# Mutating a minibinder against RsfS

The target was the bacterial ribosomal silencing factor RsfS: MSHLAAKKTKSKTSKELALLCAKLALDKKAFNLRLMDIRPWKGLHDYVLICSSTSFKHAQTIADHILETFKTHENILPVGLEGYESGKWILVDFHGVIIHVFYEYIREFYDLEGLWNEAPEVSIPKSYRK

The starting design was a 66-residue minibinder: QFRSFDSRTMVRILRRAIRLMQKLDDLMEFAEETGGGSEEAAEEAESLRQSAQQLFEELREIIRRR

Folding the sequences together gives this model.
Amino acid sequence: MSHLAAKKTKSKTSKELALLCAKLALDKKAFNLRLMDIRPWKGLHDYVLICSSTSFKHAQTIADHILETFKTHENILPVGLEGYESGKWILVDFHGVIIHVFYEYIREFYDLEGLWNEAPEVSIPKSYRK
Amino acid sequence: QFRSFDSRTMVRILRRAIRLMQKLDDLMEFAEETGGGSEEAAEEAESLRQSAQQLFEELREIIRRR
Repeated sequence: MSHLAAKKTKSKTSKELALLCAKLALDKKAFNLRLMDIRPWKGLHDYVLICSSTSFKHAQTIADHILETFKTHENILPVGLEGYESGKWILVDFHGVIIHVFYEYIREFYDLEGLWNEAPEVSIPKSYRK
Repeated sequence: QFRSFDSRTMVRILRRAIRLMQKLDDLMEFAEETGGGSEEAAEEAESLRQSAQQLFEELREIIRRR
């Protein structure tokens, strides 16, 4: 088989991709990260990442880093992207992983993360915070 | 259809909520910049607020019933 079929080697799991999103967000100084495991809910999505930014532009920068890294290193494009132009609340849907990047005051005002309160939370490696 | 949790519908509603809240925030910023708004703007803001509340209730219900 060709060089692309060598990709029949192991691809990343949804958990590995979710943790990669958390690392990439932290690389761009996102804060107040929460990563929830919604696999027990048995839907089409496995993980939800929520994080905050200090500005509309900062939210776009976080999203850009995730989008570009997934495109170039994982060869994965999102199936959904909402709110990027305003930078107030950006949603990126990567099939099994949903990422929310909030301008911090939008997150506080709407308190939307309470929707996932009952989902188990995934620990983010402390080494990612360099 | 089988399954337990309709996460696709959840995402669809989340995207609609994002769009509504952006419109509401834009309308509120406009009202602050002009020292208030027209009666039509106030009515639109209230309509958007009610729509957003309905979307959040739908989200809570979908998750609660999982």

The target site combined a sheet bearing W89, L91 and acidic E82, a helical patch containing Y110, L112, L115 and W116, and an edge running from W41 to H45. The binder's first helix crossed the edge and sheet, while its second met the helical patch.

All structures and binding effects here were computed, not measured in a laboratory.

## S4E

Binder S4, in the opening loop, grazed target W41 and K42. S4E probably left predicted binding about as tight as before. The glutamate found no steady partner, and the starting design remained the current lead.

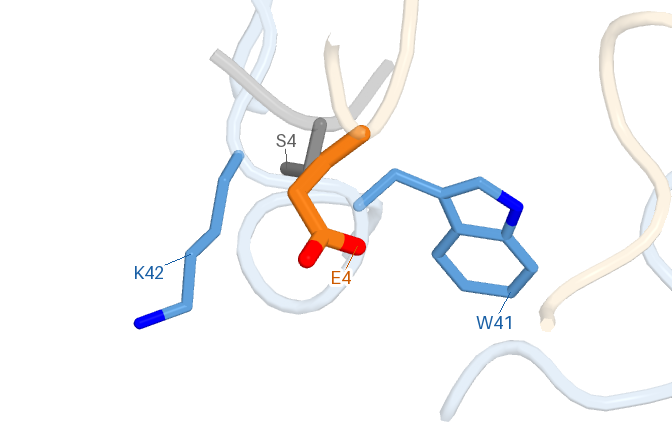
S4E near target W41 and K42, with the old side chain gray, the new one orange and target residues blue. Only one of the repeated predictions is pictured each time, with dashes for its possible hydrogen bonds; the text counts only contacts that most of the models share.

## A52I

Binder A52, in the second helix, had no steady target contact. All told, the A52I variant was predicted to bind more strongly, and it became the current lead. Isoleucine just reached target Y110, while binder M10 gained contact with target W116. Extra hydrophobic burial may explain the gain.

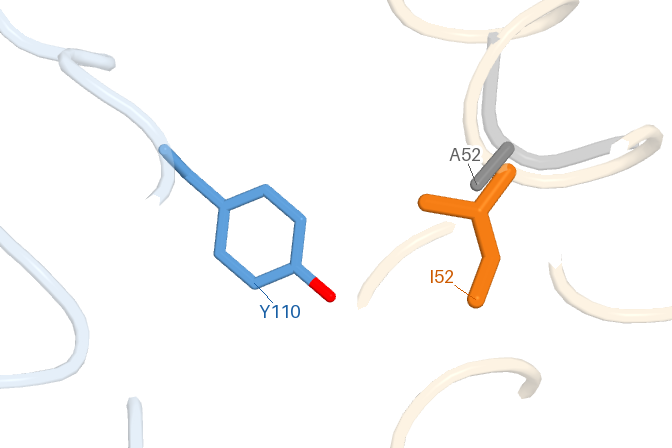
A52I beside target Y110.

## M10T/V11L/R66I

In the first helix, binder M10 touched target W116, and binder V11 met target H45 and I98. The binder's terminal R66 lay against target W41 and paired with target E118. The predicted effect, judged against the current lead, was a reduction in binding.

The pose shifted: threonine and isoleucine met target L115, and leucine added target L91. The salt bridge vanished, and binder S7 traded hydrogen bonds to the target's L44 and H45 backbone for bonds to its K42. No single mutation could be blamed.

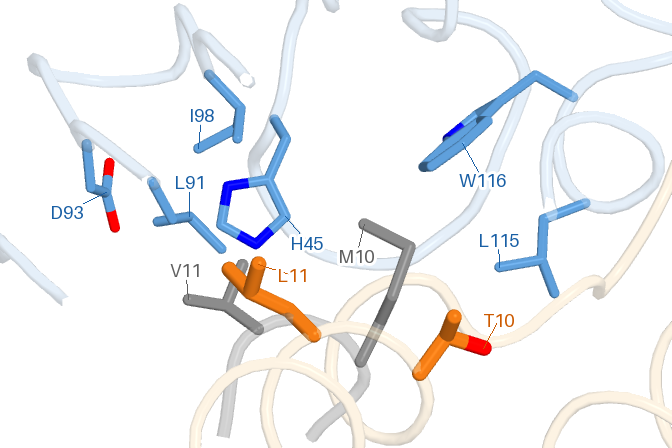
V11L and M10T among target H45, L91, I98, L115 and W116.

## M10A

Binder M10 rested against target W116. Placed in the current lead, M10A shifted predicted binding sharply for the worse. Alanine made no steady contact, and binder L14 lost target H100. Methionine's long, flexible side chain probably covered an aromatic surface that a methyl group could not reach.

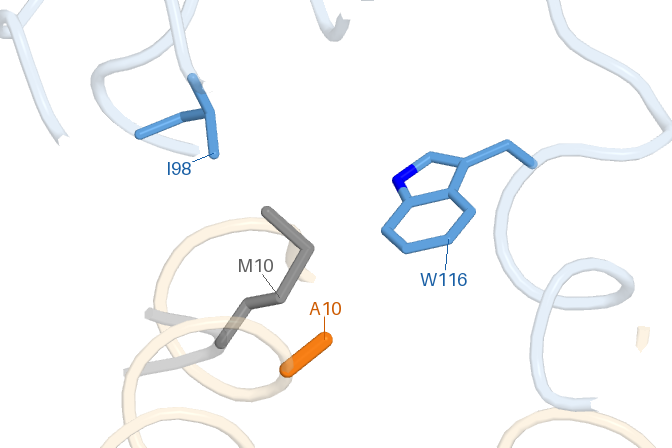
M10A near target I98 and W116.

## R3H/S7N/F56T

Binder R3 had no steady partner, S7 hydrogen-bonded to target L44 and H45, and binder F56 lay against target W89, Y110 and L112. In a word, the prediction was worse.

Histidine brushed target K42, asparagine engaged target W41 and K42 instead of serine's partners, and threonine only skimmed target Y110 and L112. Lost hydrogen bonds and lost hydrophobic bulk were both plausible causes.

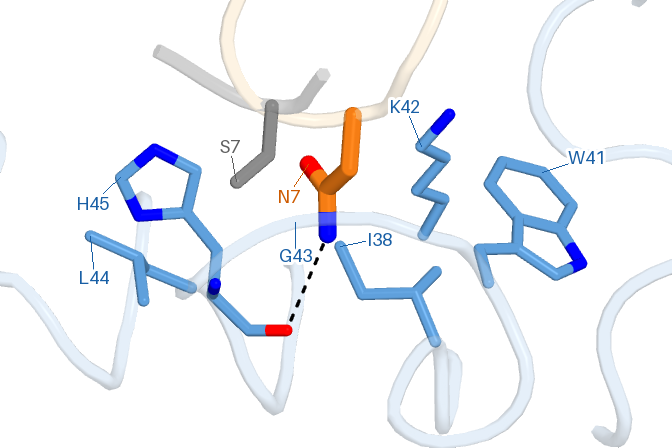
S7N beside the target stretch from W41 to H45.

## I63V

Binder I63, late in the second helix, touched target W41 and L115. I63V was binding-neutral in the model and was not kept. Valine held both contacts, suggesting that a slightly smaller branched side chain sufficed.

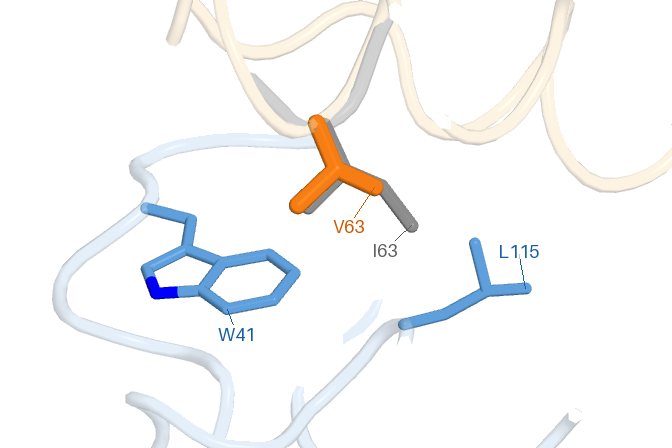
I63V with target W41 and L115.

## R8L

Binder R8, early in the first helix, leaned on target L44. R8L was predicted to leave the binder holding on far less tightly. Leucine made no steady contact, and binder F5 lost target G43. Arginine's reach may have mattered, though these contacts hardly explain so large a drop.

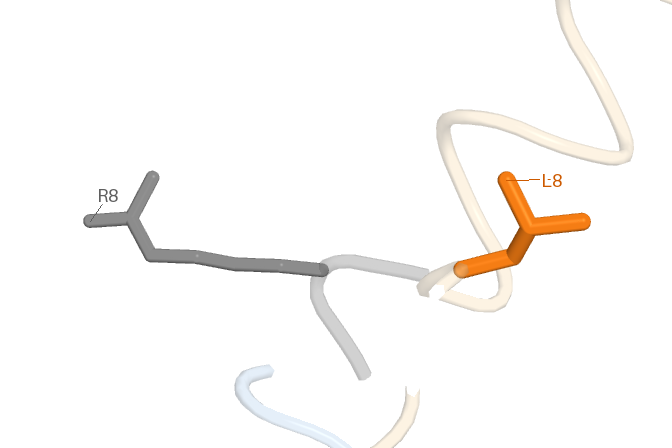
R8L, with the old binder laid onto the new pose and no target residue close enough to draw.

## S4R

Binder S4 lightly touched target K42. Overall, the S4R variant bound no differently in the model, so the current lead stood. Arginine kept that glancing contact, and binder R60 gained target L115 without evident benefit.

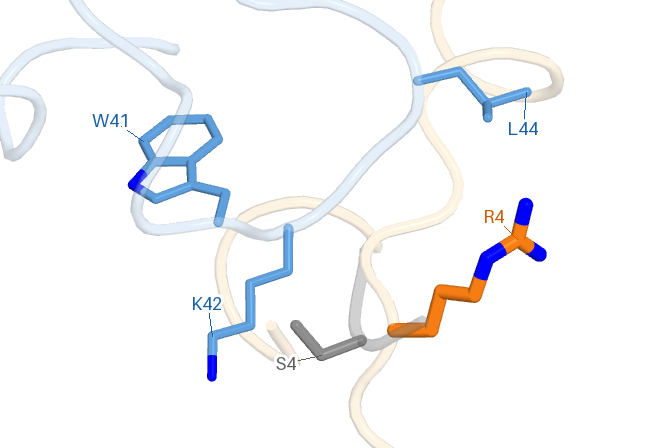
S4R near target W41, K42 and L44.

## R15K/M21V/I63A

Binder R15 formed a salt bridge with target E82 and touched target L91. Binder M21 met target W89 and Y110, and binder I63 met target W41 and L115. Against the current lead, the computed effect was weaker binding.

Lysine still touched target E82 but lost the bridge, and alanine lost target L115. Valine kept methionine's partners and added target I106. The shorter side chains at 15 and 63 were plausible culprits, though neither was tested alone.

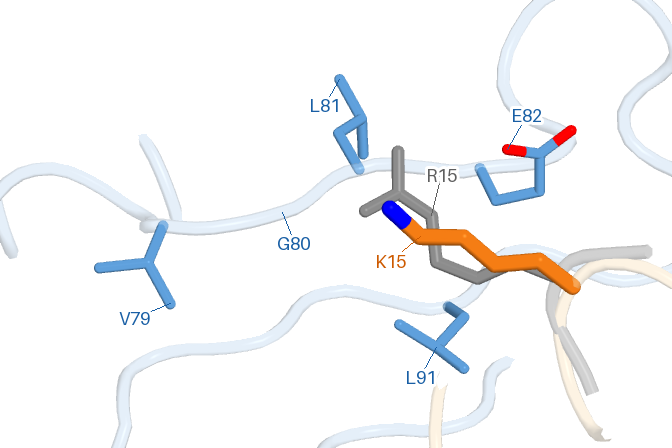
R15K near target L81, E82 and L91.

## S4R/F5R/R66M

At the binder's two ends, S4 grazed target K42, F5 rested on target W41 and G43, and R66 engaged target W41 and E118. Together, the mutations shifted modelled binding very unfavorably.

Binder R4 reached target L44, R5 had no steady partner, and M66 kept only target W41. Binder S7 also let go of target H45. Since S4R alone was neutral, losing the aromatic ring, the salt bridge or both probably did the damage.

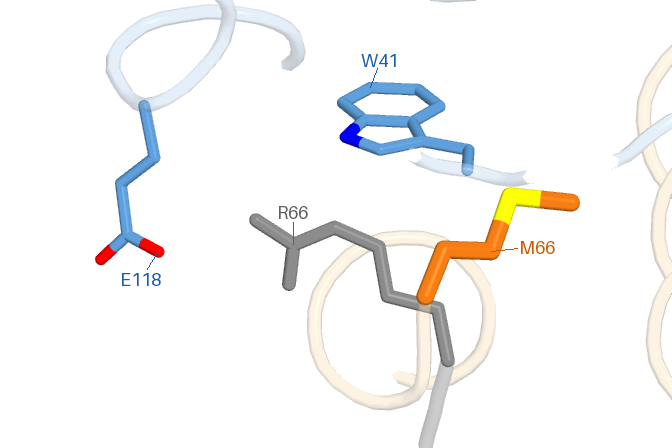
R66M with target W41 and E118.

## M21V/D25H/D26R

Along the first helix, binder M21 touched target W89 and Y110, D25 paired with target K88, and D26 had no steady partner. The prediction, in a word, was better, and this variant became the current lead.

Valine kept both contacts. Histidine nestled among target K88, I106, F109 and Y110, hydrogen-bonding to the tyrosine, while arginine only brushed the lysine. Binder E29 took over the salt bridge to target K88. A ring offering both flat surface and polar atoms may suit this mixed patch, but its contribution was not isolated.

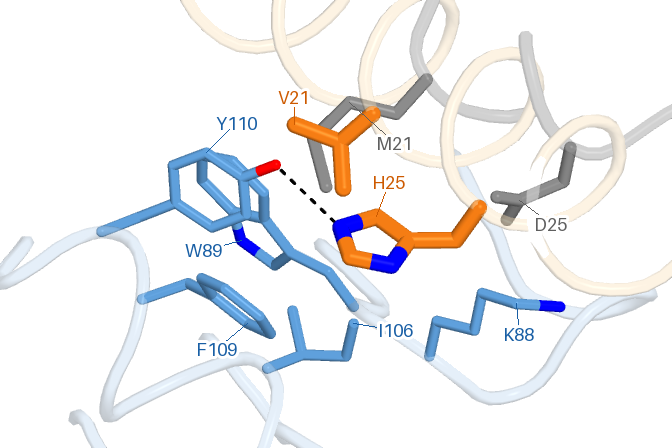
D25H and M21V among target K88, W89, I106, F109 and Y110.

## R3N

Binder R3, in the opening loop, still lacked a steady contact. R3N was computed to be binding-neutral and was left behind. Asparagine only skimmed target K42 and G43, consistent with a peripheral position.

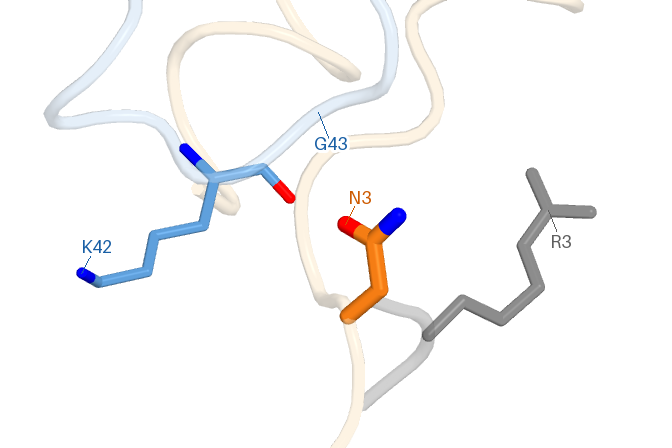
R3N near target K42 and G43, with the old binder laid onto the new pose.

## V11L

Binder V11 now only grazed target H45, D93 and I98. V11L probably left modelled binding just as tight, and the current lead stayed. Leucine settled against target H45, but binder S7 lost its hold on that side chain and binder R8 lost target L44. Gains and losses may have cancelled.

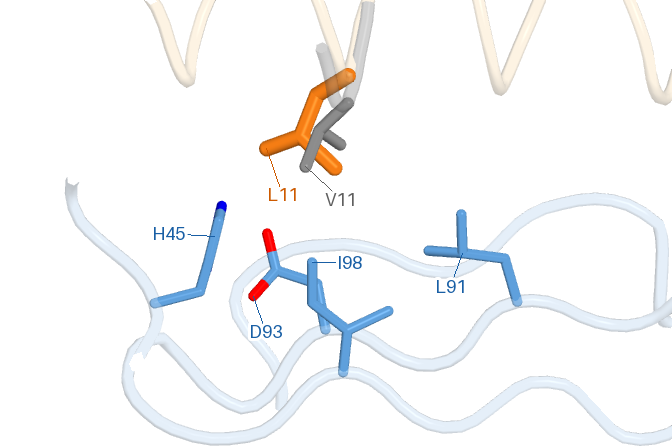
V11L among target H45, L91, D93 and I98.

## F56M

Binder F56, in the second helix, contacted target W89, Y110 and L112. All told, the F56M variant was expected to bind no differently and was not adopted. Methionine lightly touched all three plus target L115, suggesting that a large nonpolar side chain could serve without a ring.

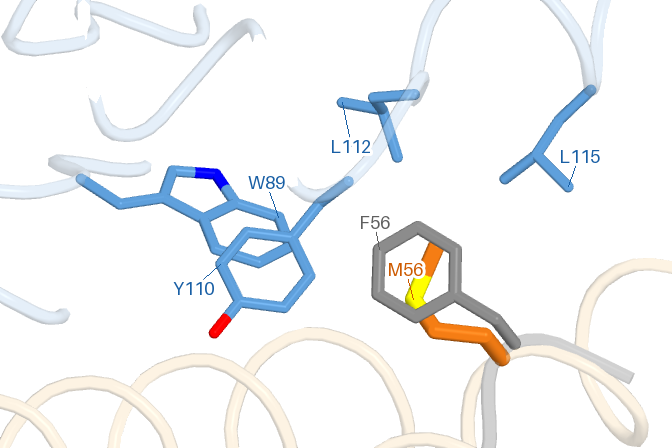
F56M among target W89, Y110, L112 and L115.

## Q22V

Binder Q22 hydrogen-bonded to target S86. The predicted effect of Q22V was neutral, leaving the current lead unchanged. Valine touched the same serine without the bond, which perhaps offered little advantage over bonding to water.

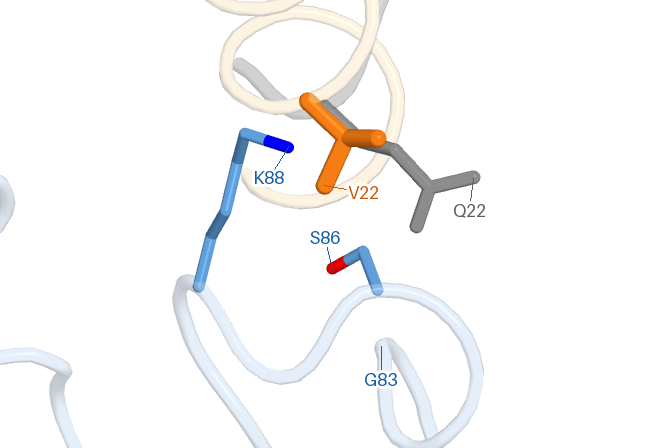
Q22V near target G83, S86 and K88.

## V21F/Q22H/E29V

Binder V21 met target W89 and Y110, Q22 bonded to target S86, and E29 paired with target K88. Placed in the current lead, these mutations shifted predicted binding unfavorably.

Phenylalanine exchanged target W89 for K88 and I106, histidine touched target S86 without a hydrogen bond, and valine lost the salt bridge. Binder H25 also lost target F109 and its bond to target Y110. The bulky ring may have crowded it from one helical turn away, though the missing charge could also have mattered.

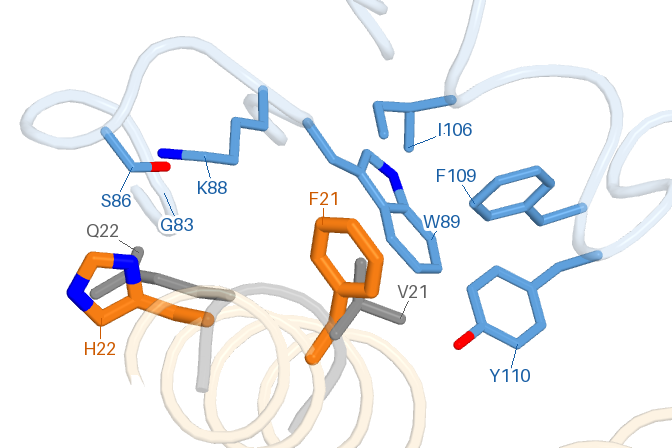
V21F and Q22H among target S86, K88, W89, I106, F109 and Y110.

## M21V/D25H/D26R/A52I

The best design carried these four mutations and was predicted to bind far better than the start: QFRSFDSRTMVRILRRAIRLVQKLHRLMEFAEETGGGSEEAAEEAESLRQSIQQLFEELREIIRRR

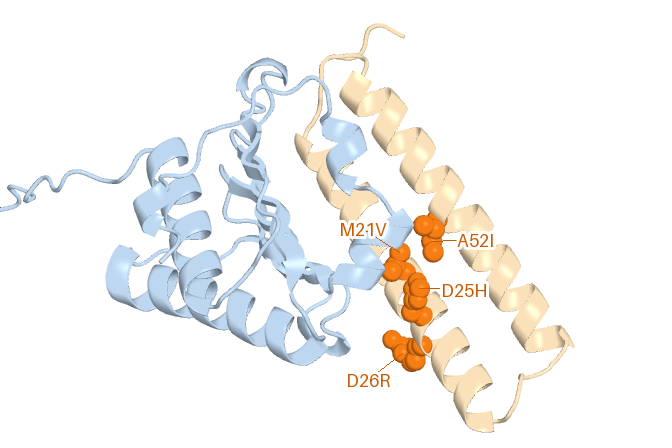
The final complex, with the target pale blue, the binder pale orange and the mutated side chains as orange spheres.

## What RsfS wants from a binder

The predictions favored a hydrophobic face with enough reach. Binder M10 against target W116 was the clearest case, and isoleucine beat alanine at 52, near target Y110. Binder L14, A17 and I18 covered the target's sheet, though they were never varied. Position 56 accepted phenylalanine or methionine, 63 isoleucine or valine, and 11 valine or leucine.

Around that face, the model favored binder R8 beside target L44. Combined mutations gave less direct support for binder F5 by target W41, small polar S7 by target H45, and R15 paired with target E82. They also favored compact V21, H25 and acidic E29 on the binder, facing target W89, Y110 and K88. Binder positions 3, 4 and 22 tolerated the single mutations tried.

The predictions argued most clearly against alanine at 10 and leucine at 8, and more tentatively against a bulky ring at 21 or combinations that stripped away hydrophobic contacts along with salt bridges or hydrogen bonds.